# Fitting a helical minibinder to a Cro/C1-type protein

The target is a Cro/C1-type helix-turn-helix DNA-binding protein from Acetobacteroides. Its site is largely helical, mixing aromatic and other hydrophobic side chains with charged ones.

Target sequence: MIKYNLERIILLRGHNKPIEFLRSNGYGYHKSYRMLMGQTQITFQELFDLCKLLRCTPNDLMEWVPDPKHPLEADHPLQALRRNMANEAALQAMLKSVPADKVDQAMELIASLYKK

Starting binder, 65 residues: GLSDLSLEELYEARDAVFDGLFAQQDELEERGEEDSDEMDELFEEMFRVYNRFLDLIQRKIRAEA

Predicted starting complex, target first:
Amino acid sequence: MIKYNLERIILLRGHNKPIEFLRSNGYGYHKSYRMLMGQTQITFQELFDLCKLLRCTPNDLMEWVPDPKHPLEADHPLQALRRNMANEAALQAMLKSVPADKVDQAMELIASLYKK
Amino acid sequence: GLSDLSLEELYEARDAVFDGLFAQQDELEERGEEDSDEMDELFEEMFRVYNRFLDLIQRKIRAEA
Repeated sequence: MIKYNLERIILLRGHNKPIEFLRSNGYGYHKSYRMLMGQTQITFQELFDLCKLLRCTPNDLMEWVPDPKHPLEADHPLQALRRNMANEAALQAMLKSVPADKVDQAMELIASLYKK
Repeated sequence: GLSDLSLEELYEARDAVFDGLFAQQDELEERGEEDSDEMDELFEEMFRVYNRFLDLIQRKIRAEA
């Protein structure tokens, strides 16, 4: 199935309290927990607003969860939406371990990914 | 306990707990009790449960890094 993975992107952007993030951006309690659990539909306007706030695309907010009883072929395009938890953990570790004398260089390398 | 679960098992456990909490929310809303003390207590429980799982999940992610 496909579900929203909003919680992951909020945390990746450094917002360590995802409920407080949604509440401070106008989402009420009746919806915020469901949004974080991927159990409610969001409107196209909400999707756009969240992509702006989190500096991401709609694809970044979506995850494909495979059904082992009905697998897709290995070259199916939905494979690109599978969460790669090992790469996410490795990236977090790398960011935490940047030596203090390399911070500016690391920032320049990261910034170069955004140049047009 | 919960601390022995894998990351995937932690997410599955959280989903199961929240399925129950969301069912309670739906019942209160169907009865028109959105502004009740029972709804307030339910959201307070959601806050505690969510933050407990968030702490466990984040600790598990760091341990596997």

All structures and binding outcomes here are computed, not measured.

On binder helix 1, Arg14 pairs with target Glu7, while Phe18 and Phe22 lie against target Tyr33 and Met37. From helix 2, Tyr50 reaches the same patch. Each variant is made from the template, the best design so far, and compared with it. Residues are the binder's unless identified as the target's.

## Helix 1 and its neighbours

The complex with the Arg14→Lys/Phe18→Trp/Met46→Phe/Gln58→Met variant is predicted to hold much less tightly than the starting one. In the template, Arg14 forms a salt bridge with target Glu7, and Phe18 and Met46 both touch target Tyr33. Larger rings might crowd that tyrosine, but no reliable pose emerges to show which edit matters.

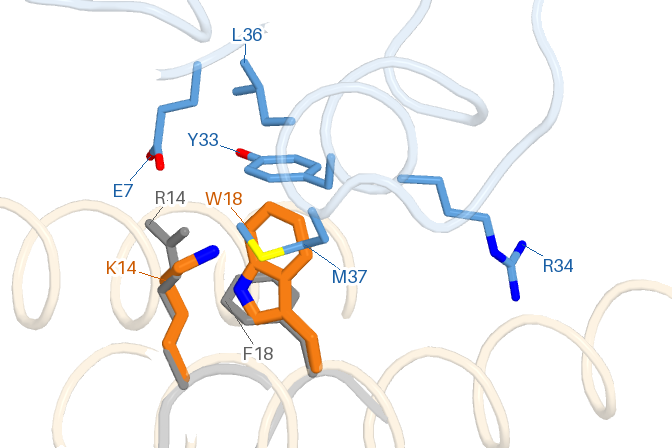
Phe18→Trp and Arg14→Lys, overlaid on the template's pose, with old side chains gray, new ones orange and target Glu7, Tyr33 and Met37 blue. Each close-up shows one of several predicted models, with close polar atoms joined by dashes; the text goes by what most predictions agree on, which may be fewer bonds.

Swapping in Tyr11→Glu/Arg14→Glu/Glu29→Ile/Ile61→Leu is expected to leave a far weaker binder. The variant cannot be placed with confidence. Plausibly, Glu14 repels target Glu7 where arginine attracts it, and Glu11 is a poor substitute for a ring resting on target Met85.

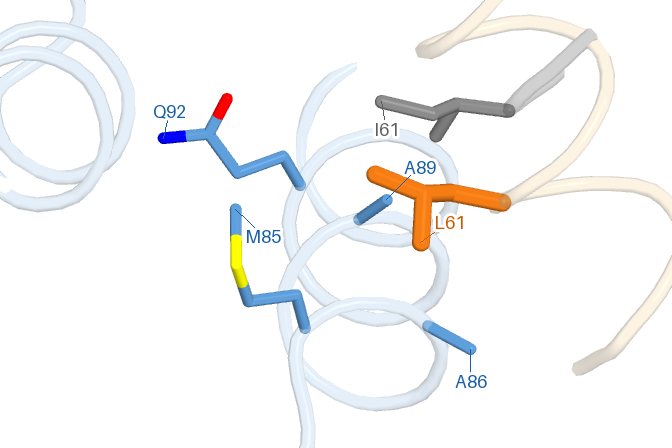
Ile61→Leu near target Met85, Ala89 and Gln92.

In the Asp19→Asn variant, the modelled association is stronger than in the template. Both side chains hydrogen-bond to target Gln39, so that contact does not explain the gain, although a neutral amide may cost less to shield from water. Elsewhere, Ile61 replaces Tyr11 against target Met85, and Ala65 meets target Ala90. This variant becomes the template.

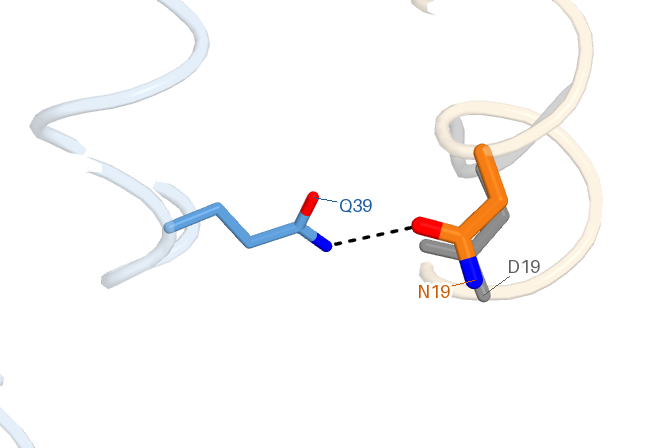
Asp19→Asn beside target Gln39.

## Around target Tyr29, His30 and Tyr33

On this prediction, Glu29→His/Phe47→Leu would make binding weaker. Glu29 only grazes target His30, and His29 finds no lasting partner. Leu47 keeps the backbone hydrogen bond to target Tyr33 and adds packing against target Ile19. However, Phe22 and Gln25 lose their hydrogen bonds to target Arg34 and His30, which may offset the new packing. Neither edit is kept.

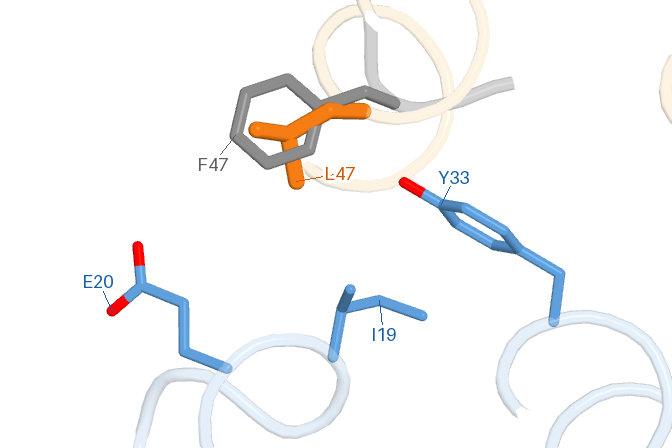
Phe47→Leu with target Ile19, Glu20 and Tyr33.

If the binder takes on Gln25→Glu/Phe47→Asp, its predicted engagement is enhanced. Gln25 hydrogen-bonds to the backbone of target His30, whereas Glu25 bonds to and rests on that histidine and forms a salt bridge with target Arg34. Asp47 trades a backbone hydrogen bond for bonds to target Tyr29 and Tyr33. Carboxylates seem to suit this donor-rich surface, though their contributions cannot be separated. Both edits enter the template.

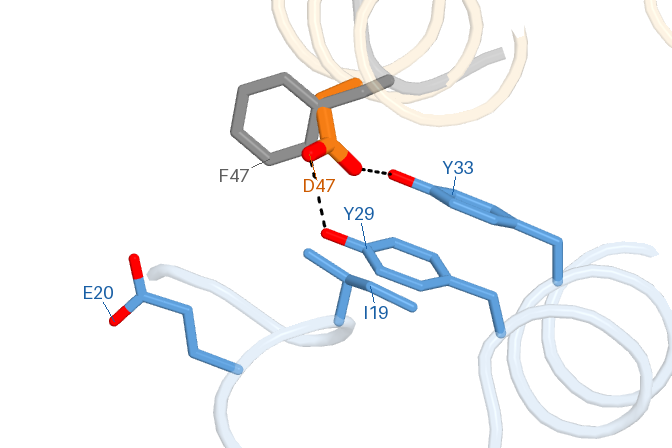
Phe47→Asp with target Tyr29 and Tyr33.

The complex with the Phe22→Trp/Asp47→Phe variant is computed to be much looser. Trp22 touches the same target residues as Phe22, but Asn19 loses target Gln39 and Glu25 loses target Arg34, perhaps because the larger ring displaces them. Phe47 also gives up the hydrogen bond to target Tyr29. The template stands.

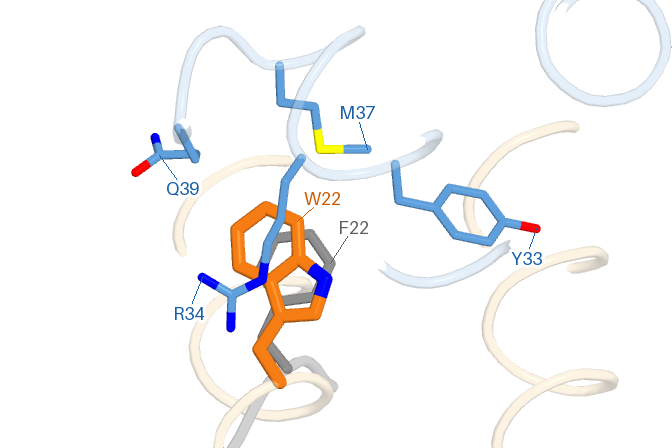
Phe22→Trp among target Tyr33, Arg34, Met37 and Gln39.

## Along helix 2

Introducing Asn51→Asp/Ile61→Ala/Arg62→Leu/Ala63→Arg is predicted to give a stronger binder. Positions 51 and 62 previously have no steady partners. Now Asp51 forms a salt bridge with target Lys17, and Leu62 lies on hydrophobic target Ala93 and Met94. Position 61 moves from target Met85 to Ala89 and Ala90, Gln58 gains hydrogen bonds to target Gln92 and Lys96, and position 63 stays free. The broader interface probably explains the gain, and all four edits carry forward.

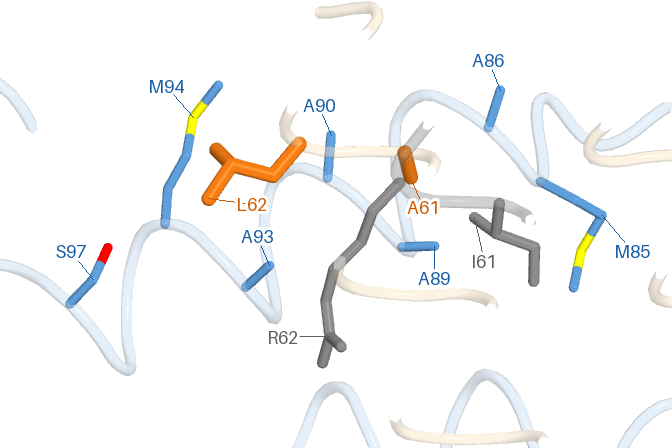
Ile61→Ala and Arg62→Leu with target Ala89, Ala90, Ala93 and Met94.

In the Tyr50→Arg variant, the computed association is far weaker than in the template. Tyrosine hydrogen-bonds to target Glu7 and nestles among target Pro18, Tyr33, Leu36 and Met37. Arginine keeps only target Glu7, now as a salt bridge, and Leu36, while Asp51 loses target Lys17. A new charge pair apparently cannot replace the ring's packing, and Tyr50 stays.

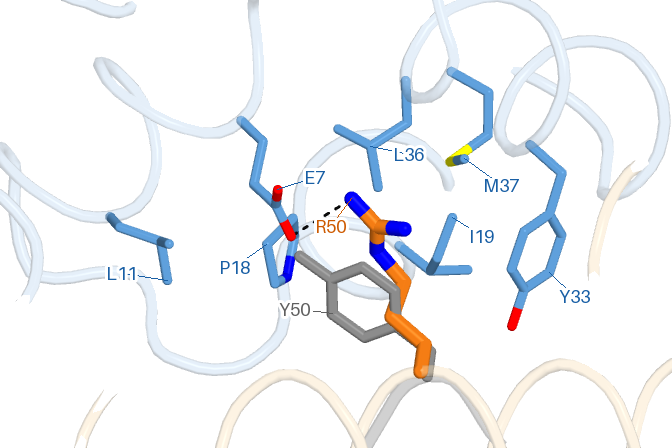
Tyr50→Arg among target Glu7, Pro18, Tyr33, Leu36 and Met37.

By prediction, Leu7→Met/Arg14→Asn/Phe43→Tyr/Asp47→Glu would weaken binding greatly. Tyr43 still rests on target Tyr29, but Met7 leaves target Ala86, and Asn14 bonds to target Tyr33 instead of pairing with target Glu7. The longer Glu47 abandons the target's tyrosines for its Ile19 and Glu20 backbone. The pose shifts, suggesting that the old contacts help align the helices. The edits are dropped.

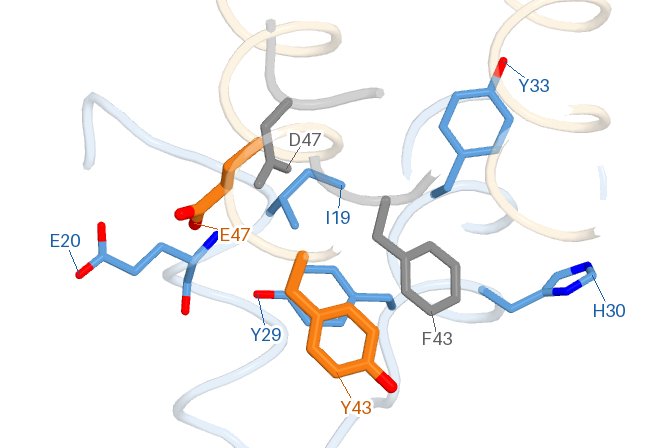
Asp47→Glu and Phe43→Tyr near target Ile19, Glu20, Tyr29 and Tyr33.

With Leu7→Ala/Glu25→Gly/Phe43→Trp/Tyr50→Phe, engagement is expected to be severely impaired. Phe50 preserves the ring's packing but lacks the hydroxyl that bonds to target Glu7. Gly25 forfeits target His30 and Arg34 and may loosen its helix, while Ala7 scarcely reaches target Ala86. Trp43 adds contact with target His30, evidently too little to compensate. The template is unchanged.

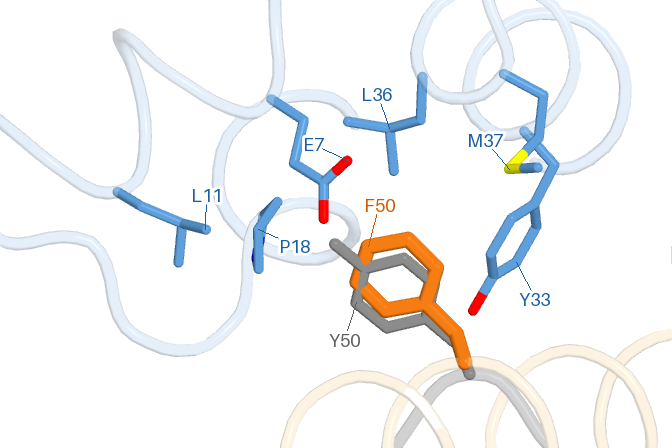
Tyr50→Phe among target Glu7, Pro18, Tyr33 and Met37.

## The patch at target Tyr33, Arg34 and Met37

The complex with the Phe22→Gly/Phe43→Leu/Met46→Phe/Leu62→Met variant is modelled as far less tight. Positions 43, 46 and 62 keep their partners, but Gly22 merely brushes target Tyr33. Arg14 and Phe18 also lose some packing, and Glu25 its salt bridge. The missing ring at 22 is the likeliest cause, though it is not tested alone. Nothing carries forward.

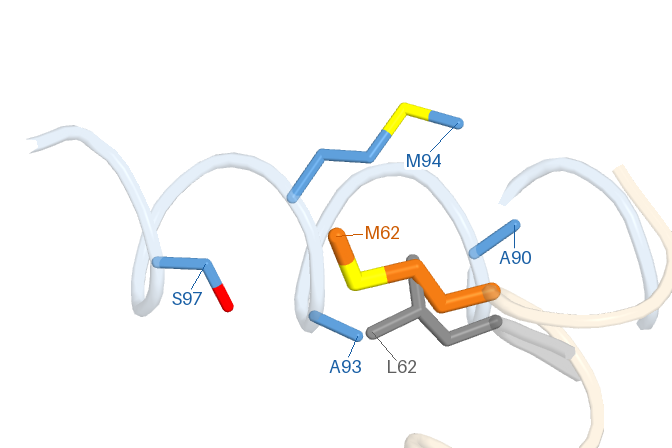
Leu62→Met beside target Ala93 and Met94.

Swapping in Leu7→Met/Arg14→Val is predicted to leave a much weaker binder. Met7 again loses target Ala86, and the short, uncharged Val14 cannot pair with target Glu7. The binder shifts, taking Phe18 and Phe22 off target Met37, which hints that arginine helps hold the rings in register. The template remains.

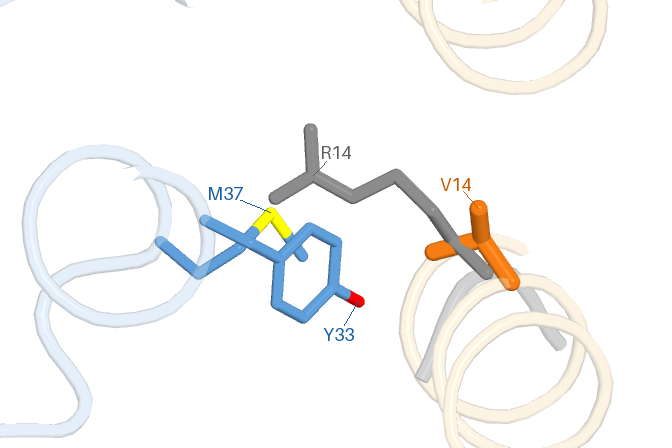
Arg14→Val near target Tyr33 and Met37, with the template overlaid on the new pose.

In the Leu7→Tyr/Phe18→Leu/Glu25→Lys/Glu29→Pro variant, the predicted association is much weaker. Tyr7 adds contact with target Met85, but the pose moves, and Leu18 keeps target Tyr33 while losing target Met37. Lys25 cannot pair with the like-charged target Arg34, and Pro29 may distort helix 1. Any of these could contribute, and the set is discarded.

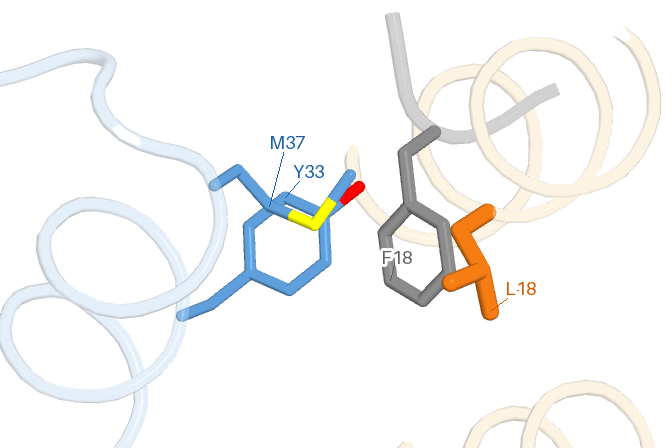
Phe18→Leu with target Tyr33 and Met37.

As modelled, Phe22→Leu/Glu29→Thr would make binding weaker. Phe22 spans target Tyr33, Arg34, Met37 and Gln39, whereas leucine reaches only the arginine, which loses its salt bridge to Glu25. Thr29 gives up just a glancing touch on target His30. Hydrophobicity without a broad ring thus seems insufficient at 22, and the template is retained.

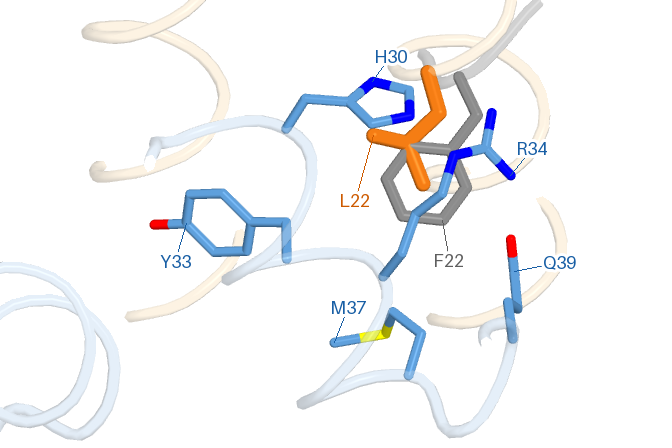
Phe22→Leu among target Tyr33, Arg34, Met37 and Gln39.

## From target Tyr29 across to Glu7

If the binder takes on Phe43→Trp, its predicted engagement is roughly preserved. Either ring rests on target Tyr29, suggesting room for extra bulk here. Glu29 gains a hydrogen bond to target His30 without clear benefit, and the template keeps Phe43.

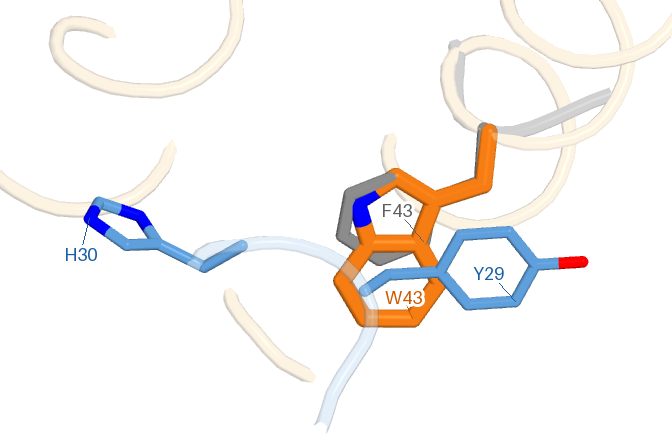
Phe43→Trp beside target Tyr29 and His30.

The complex with the Asn19→Leu/Met46→Phe/Asp47→Glu/Tyr50→Leu variant is expected to hold far less tightly. Leucine side chains cannot supply the hydrogen bonds that Asn19 and Tyr50 make to target Gln39 and Glu7, and Glu47 may overreach the target's tyrosines. With no dependable pose, these remain conjectures. The edits are set aside.

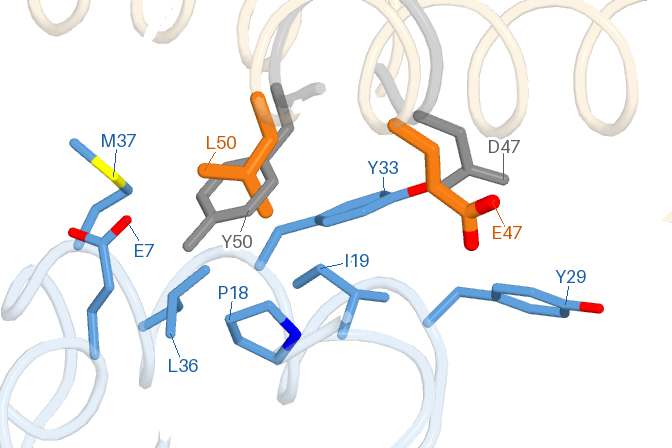
Tyr50→Leu and Asp47→Glu with target Glu7, Tyr29, Tyr33 and Met37.

Introducing Arg14→Asn alone is computed to leave a far weaker binder. No trustworthy pose results, but this single edit isolates the importance of position 14. Short, neutral asparagine presumably cannot both pair with target Glu7 and lie along target Met37 as arginine does. Arg14 stays.

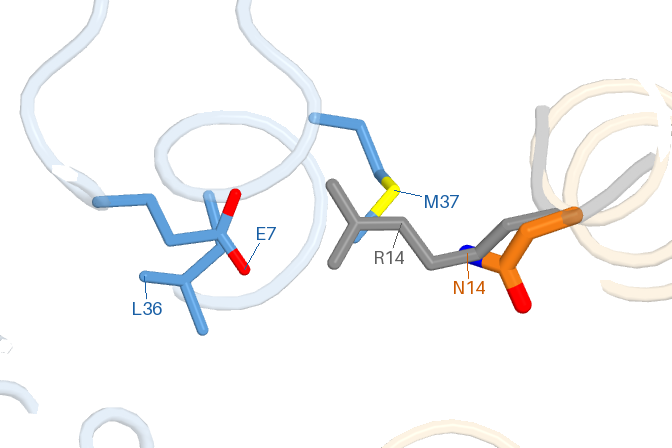
Arg14→Asn near target Glu7, Leu36 and Met37, overlaid on the template's pose.

## The whole interface

The best design carries Asp19→Asn/Gln25→Glu/Phe47→Asp/Asn51→Asp/Ile61→Ala/Arg62→Leu/Ala63→Arg. Its interface is confidently modelled, and its predicted binding is far better than at the start.

Final sequence: GLSDLSLEELYEARDAVFNGLFAQEDELEERGEEDSDEMDELFEEMDRVYDRFLDLIQRKALREA

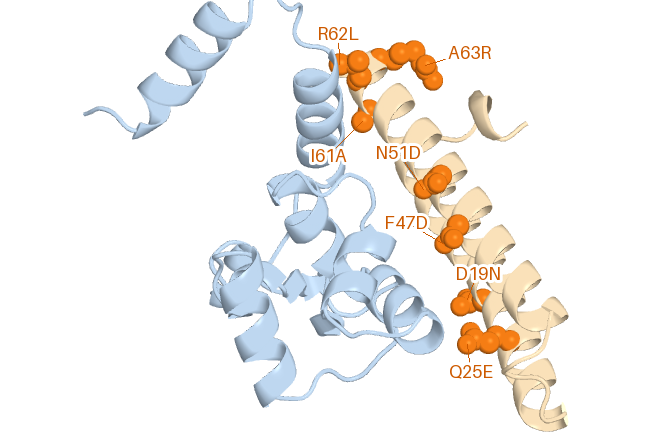
The final complex, with the target pale blue, the binder pale orange and side chains that differ from the start as orange spheres.

The predictions favor an aromatic core of Phe18, Phe22 and Tyr50 around target Tyr33 and Met37, with Arg14 and the Tyr50 hydroxyl engaging target Glu7. Single edits support Arg14, Tyr50 and a neutral Asn19 beside target Gln39, while the other preferences rest on combined edits.

Around that core, they favor acids facing the target's donors and positive charges: Glu25 at target His30 and Arg34, Asp47 at target Tyr29 and Tyr33, and Asp51 at target Lys17. Small Ala61 and hydrophobic Leu62 extend the packing along target Ala89 to Met94, and position 43 accepts phenylalanine or tryptophan. They disfavor replacing Arg14 or Tyr50, resizing the rings at 18 and 22, and removing the acids at 25 and 47.